Target, host attachment protein: MEKYTNNKEYIGIWLDHSEAHFIRPYIDQGIINTIHSSLESRQRIPGEAADGTRVGKYHSTNNEYTKHQLQQNQIHAFYKQIAEALLSYTDIFIFGPTTAREELENYLLGEMKKKFENKKIRLEASDYMTKNQMVERVIDFFKAHG

Starting antibody Fv, each chain numbered sequentially: VH: QVQLQQSGAELVKPGASVKLSCKASGYTFTKYYMYWVKQRPGQGLEWIGEISPGDGGTNFNEKFKSKATLTVDKSSSTAYMQLSSLTSEDSAVYYCTRLIGNGYWGQGTLVTVSA VL: DIQMTQSPASLSVSVGETVTITCRASENIHNFLAWYQQKQGKSPQLLVYAASELADGVPSRFSGSGSGTQYSLKINSLQSEDFGSYYCQHYRKRPFTFGGGTKLEIK

Computed backbone of the complex, before any changes:
């Protein structure tokens, strides 16, 4: 049905491990939503307060394991939140300066495969950029590949 | 300075059509979607649809798909909405707007459908 | 289509009071939500987008909050110029429907 192709839902996602900006081409606001990772806060070093109990074999191992699991859960929750927000779009452009862009794609096409396998997903590596540059990049991408 | 200047009030008979205009100035017309919104007296806002001035592509609220036709004239930076087969239910103020942006809205066009 | 249920439909309050208006979406809209103010005889104006981001020039006594299906607009220290109607709107997916509106009357 050729005329329903005007119902495509375009979105660009610029992300790193701290935040994901949702950018809709040709919307005045440009960036229409942002999802923040809980990992943007600096992690405390367990036992740095010198409480002495850190030196125990079990306490030290448990603290490092718990910190690692918390970080993994936070990253997973971040990508899950982004994926759920992306469900209403048909054409998705993912870009950004870190491995987060590939990790997100892996999440979408792995854990969310049934929901994302029929969507058009394109990736591009980019440098760190300003919000205005992100918006311009998304507009240029969909103008060329629309 | 951004302005959206809408055409004047319309008094029309049932069954007729009317074409409303929205002239944009102060910005690059083809850069942003133009949205249309309906507001009946004492009622809320209804999203009618949108048009991309760059390529003429449209999306509609299904409720208005057979009622409204959206077009643009890039050379005059003007968006148009034609309402067909008018009934009293179409009596309303109609706005053009860039919507989720810096809040630029036209002043509204009152359409009154009366026998 | 996503339905937006806005409450209350109207509210009479005094200057200086704090007001909260709520919107419920029929499904998760992931903070793709805007709030508008419409003064009598005027066009609507954007107050908030992305559920909590103030539009340029909007006084800090306005704030948006919420997530998922539940969203709120709060007006602290109500001013006389704040009377009018308020609408939420989602832009999660087309059509971008509005809530039914809240008429704020200053007592």

All structures and outcomes here are computed predictions, untested by experiment.

## Variant 1

Heavy I100 grazes target D28 and Q29, while light H30 contacts target N33, E84 and A85. What do heavy I100N and light H30L do?

Prediction: The variant underperforms the starting design in silico and is dropped. No reliable pose emerges, so neither mutation can be singled out.

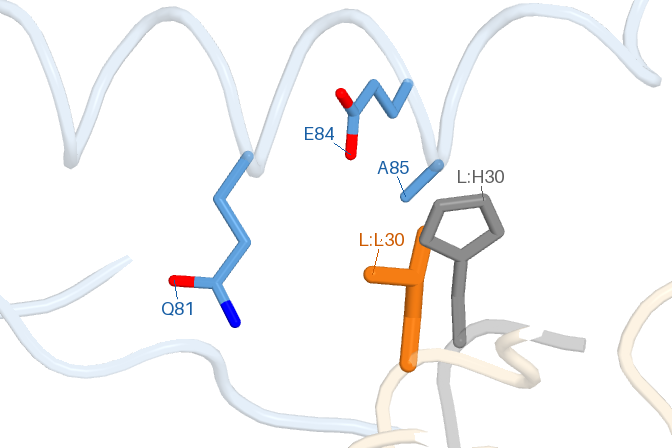
Light H30L (old side chain gray, new orange) beside target Q81, E84 and A85 (blue). Dashes in these pictures mark polar contacts in a single prediction; a bond that most other predictions lack is treated as absent in the text.

## Variant 2

Heavy G101 skims target D28 and Q29; light R94 salt-bridges target E9 near target R24. How do heavy G101N and light R94M fare?

Prediction: They match the starting design, which remains the current lead. Heavy N101 meets target I27 and Q29, and light M94 rests against target E9. New salt bridges elsewhere may offset the lost one.

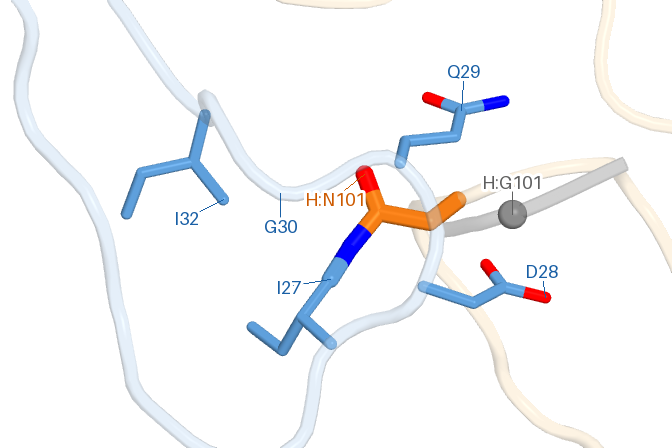
Heavy G101N with target I27, D28 and Q29.

## Variant 3

Heavy E50 has no lasting target contact. What follows from heavy E50R?

Prediction: It outperforms in silico and becomes the current lead. Although the arginine sits near like-charged target R24, heavy T58 gains backbone hydrogen bonds with target Y4 and N6, and light R94 loses its close approach to R24. The benefit is probably indirect.

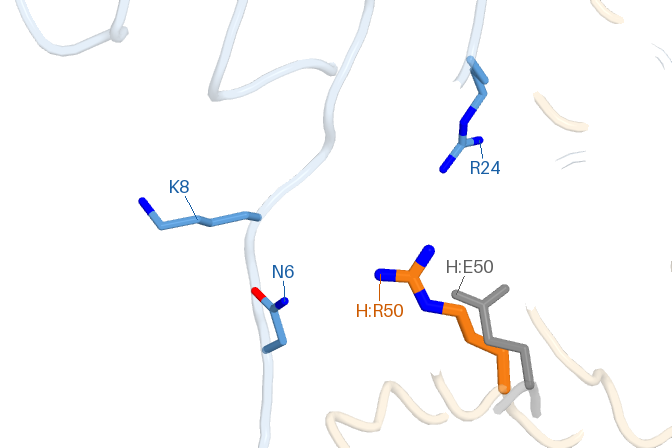
Heavy E50R with target N6, K8 and R24.

## Variant 4

Heavy D55 brushes target Y4 and N6, as light K93 does target S88. What about heavy D55Q with light K93L?

Prediction: Performance is about level, so the current lead stays. The pose shifts, with heavy Y33 trading target Y26 for I27 and D28. Neither new side chain engages firmly, suggesting peripheral positions.

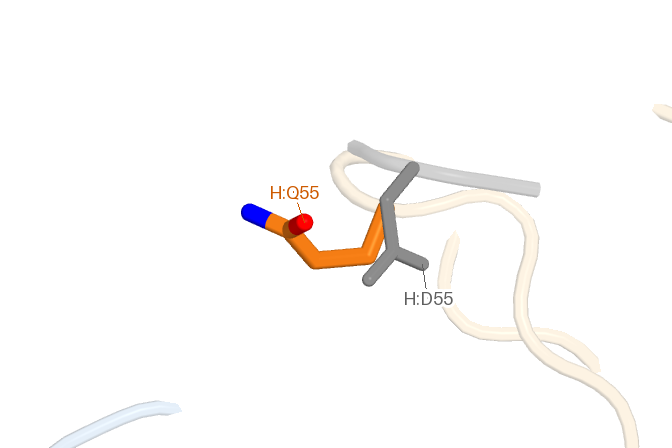
Heavy D55Q, the old binder overlaid on the new pose, with no target residue near enough to draw.

## Variant 5

Light N31 grazes target N33; light R94 bonds to target E9 and the N7 backbone. How do light N31A and R94K compare?

Prediction: They underperform severely in silico, leaving no dependable pose. Lysine may not reproduce arginine's bonds, but methionine was tolerated in variant 2, so the cause is unclear.

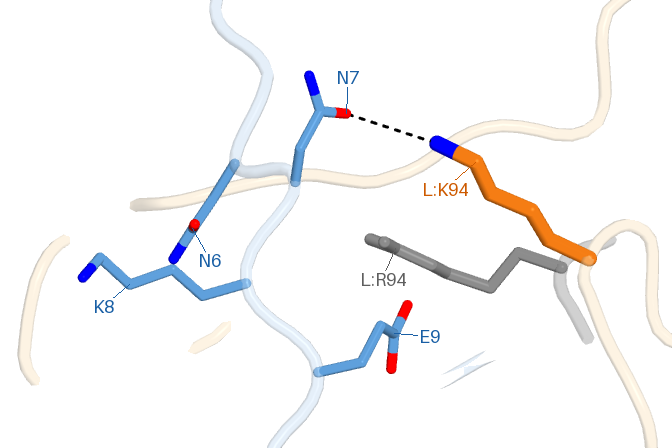
Light R94K with target N7, K8 and E9.

## Variant 6

Heavy R50 lies near target R24, and light Y49 hydrogen-bonds to and rests against target Q29. What happens with heavy R50Y and light Y49R?

Prediction: The pair greatly underperforms the current lead in silico, and its placement is uncertain. Losing either heavy R50's benefit or the Q29 contact could be responsible.

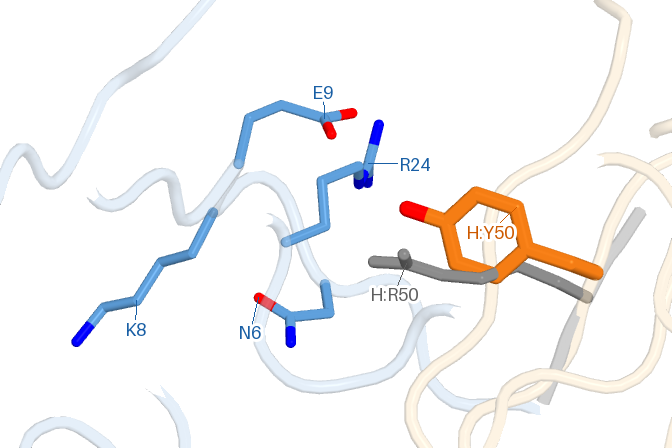
Heavy R50Y with target K8, E9 and R24.

## Variant 7

Heavy R98 salt-bridges target D28, while light Y49 engages neighboring Q29. What do heavy R98Y and light Y49D bring?

Prediction: In silico, this variant underperforms by a wide margin, with no trustworthy pose. Removing a positive charge and adding a negative one probably suits this acidic spot poorly.

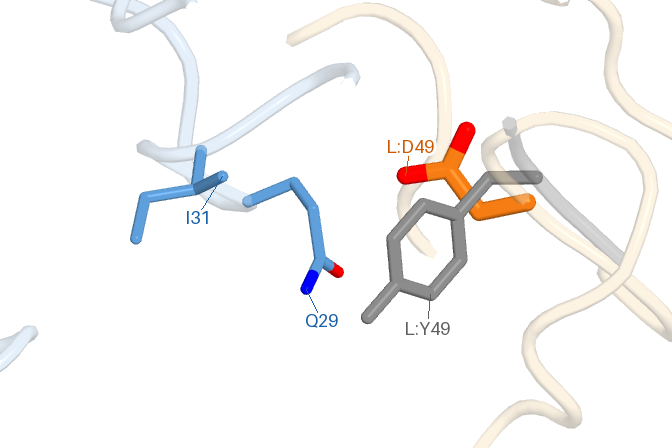
Light Y49D, overlaid on the earlier pose, with target Q29 and I31.

## Variant 8

Heavy Y32 lies against target I27 and D28; heavy L99 only skims I27. How do heavy Y32N and L99F perform?

Prediction: They heavily underperform in silico and yield no convincing pose. Asparagine may cover the loop less well than a ring, or phenylalanine may crowd its neighbors.

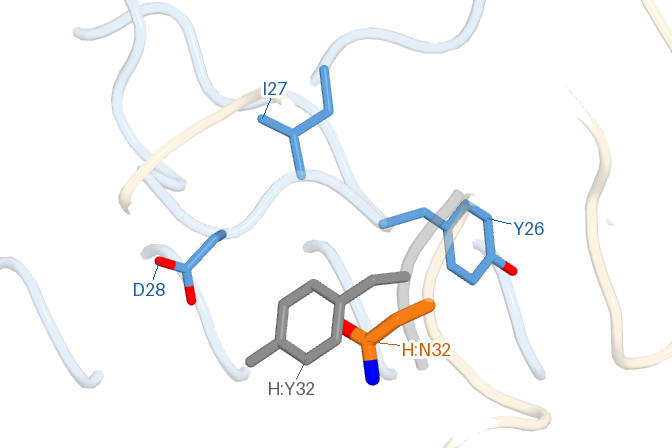
Heavy Y32N, overlaid on the earlier pose, with target Y26, I27 and D28.

## Variant 9

Light N31 brushes target N33. Light R92 leans on target A85 and hydrogen-bonds to S88 and the E84 and A85 backbone. What results from light N31R and R92T?

Prediction: The variant underperforms sharply in silico. Light R31 adds no firm contact, and light T92 keeps only its backbone bond to target S88. Lost contact with the helix may contribute.

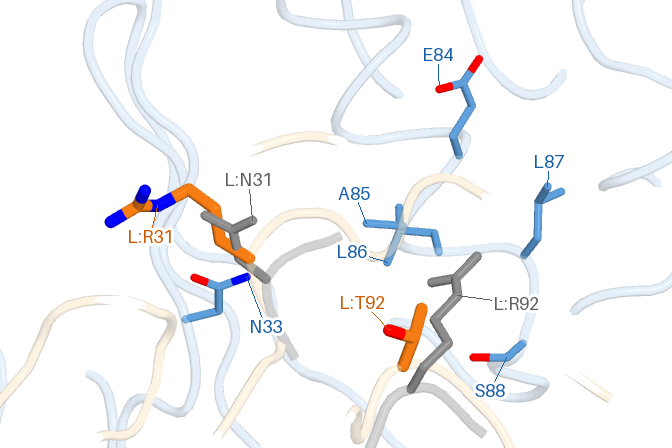
Light R92T and N31R with target N33, E84, A85 and S88.

## Variant 10

Heavy R50 neighbors target R24, and light A50 grazes target I32 and N33. What about heavy R50W with light A50V?

Prediction: This pair far underperforms the current lead in silico. Without a credible pose, crowding by either replacement is only a guess.

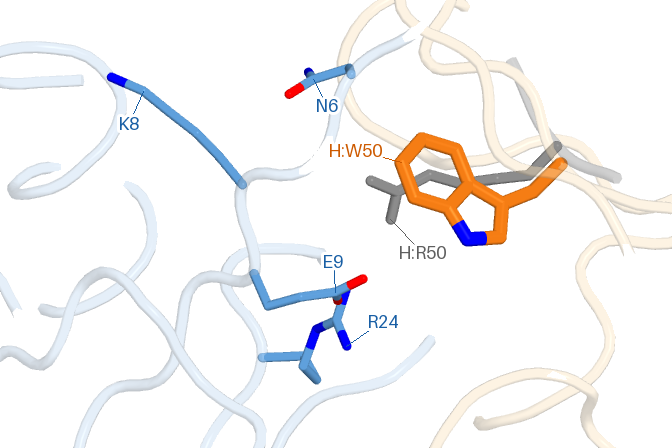
Heavy R50W with target K8, E9 and R24.

## Variant 11

Heavy K31 lightly touches target Y26 and I139, as heavy I100 does target I27 and Q29. How do heavy K31R and I100L fare?

Prediction: Together they outperform in silico and join the current lead. Heavy R31 salt-bridges target E136, while heavy L100 nestles against target I27 and bonds through its backbone to Q29. Arginine's reach, leucine's shape or both may help.

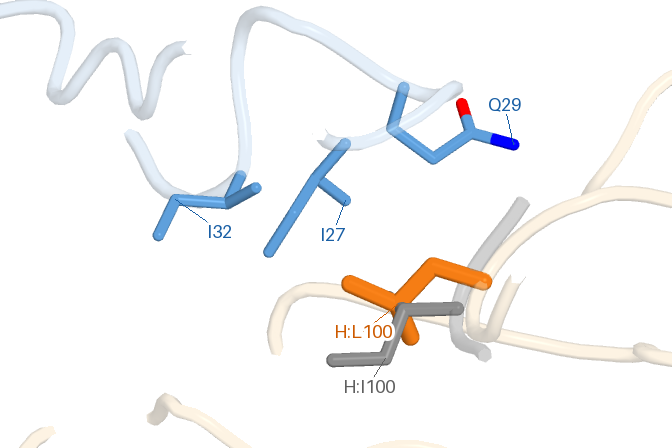
Heavy I100L with target I27, Q29 and I32.

## Variant 12

Heavy R31 pairs with target E136, and light Y49 with target Q29. What follows from heavy R31Y and light Y49K?

Prediction: The result underperforms drastically in silico, its pose unresolved. Tyrosine cannot form the salt bridge, and lysine lacks a ring to lay against Q29; either loss could matter.

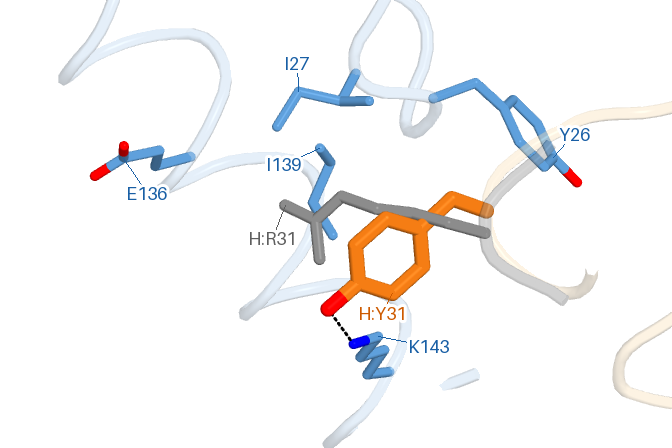
Heavy R31Y with target Y26, E136 and I139.

## Variant 13

Light Y49 and Y91 contact target Q29 and I32, respectively, through packing and hydrogen bonds. What do light Y49F and Y91D do?

Prediction: They underperform in silico. Light F49 still touches target Q29 without the hydrogen bond, and light D91 leaves target I32 to salt-bridge R24. That bridge apparently cannot replace what the tyrosines provide.

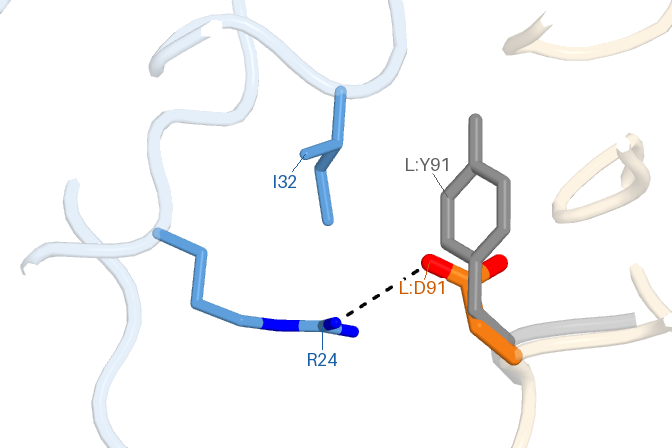
Light Y91D with target R24 and I32.

## Variant 14

Heavy R50 now skims target N6 and K8, while heavy L100 engages target I27 and Q29. How do the reversions heavy R50E and L100I compare?

Prediction: Reverting underperforms in silico, so the current lead stands. Heavy I100 keeps similar contacts, heavy E50 makes no steady ones, and light R94 again approaches target R24. Given variant 3, heavy position 50 probably contributes.

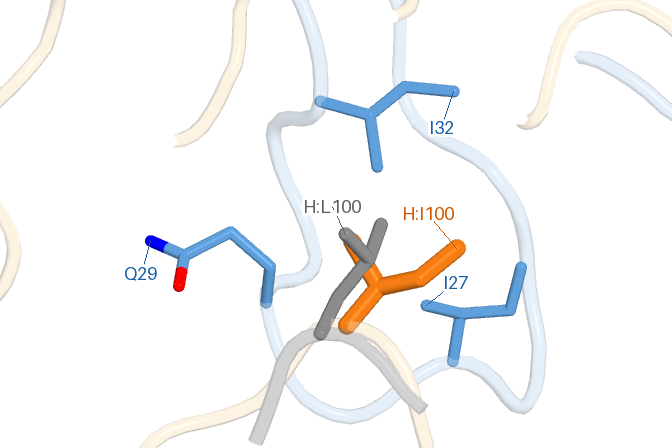
Heavy L100I with target I27, Q29 and I32.

## Variant 15

Heavy G103 has no persistent target contact; light R92 hydrogen-bonds to target E84, A85 and S88. What happens with heavy G103A and light R92L?

Prediction: The variant outperforms in silico, and both mutations are kept. Light L92 retains packing against target A85, light H30 trades A85 for target Q81 and a hydrogen bond to E84, and heavy L100 reaches target I32. Alongside variant 9, this suggests that packing at light 92 matters more than hydrogen bonding, though heavy A103 may help indirectly.

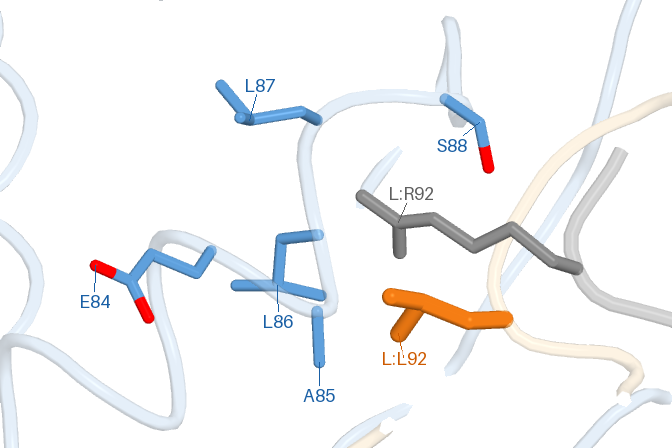
Light R92L with target E84, A85 and S88.

## What the predictions favor

Variant 15 is the best overall, far outperforming the start in silico with a confidently predicted interface. It carries heavy K31R, E50R, I100L and G103A, plus light R92L.

Final sequence: VH: QVQLQQSGAELVKPGASVKLSCKASGYTFTRYYMYWVKQRPGQGLEWIGRISPGDGGTNFNEKFKSKATLTVDKSSSTAYMQLSSLTSEDSAVYYCTRLLGNAYWGQGTLVTVSA VL: DIQMTQSPASLSVSVGETVTITCRASENIHNFLAWYQQKQGKSPQLLVYAASELADGVPSRFSGSGSGTQYSLKINSLQSEDFGSYYCQHYLKRPFTFGGGTKLEIK

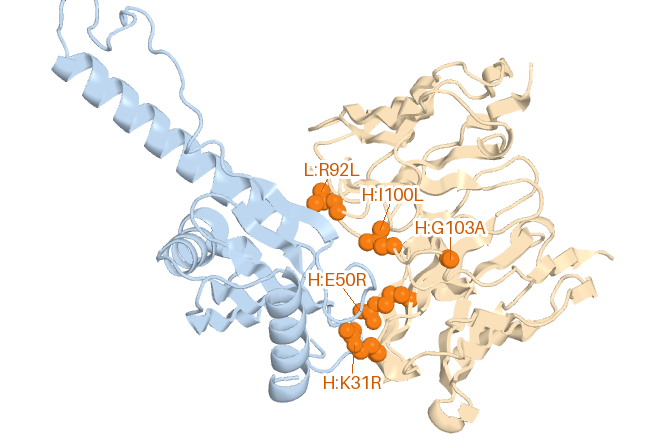
The final complex, target pale blue and binder pale orange, with mutated side chains as orange spheres.

The predictions favor surrounding the target's Y26 to I32 stretch with tyrosines at heavy 32 and 33 and light 49 and 91, leucine at heavy 100, and arginine at heavy 98 opposite target D28. Around the target's Q81 to A85 helix, they favor light H30, aromatic light F32 and nonpolar light L92.

Arginine suits heavy 31, which ends up against target P25 and I139, and also heavy 50 and light 94, which both salt-bridge target E9 in the final model. Only heavy E50R is tested alone.

Judging from paired mutations, the changes to avoid are charges at light 49, aromatics replacing heavy R31, R50 or R98, and small polar residues at heavy 32 or light 91 and 92.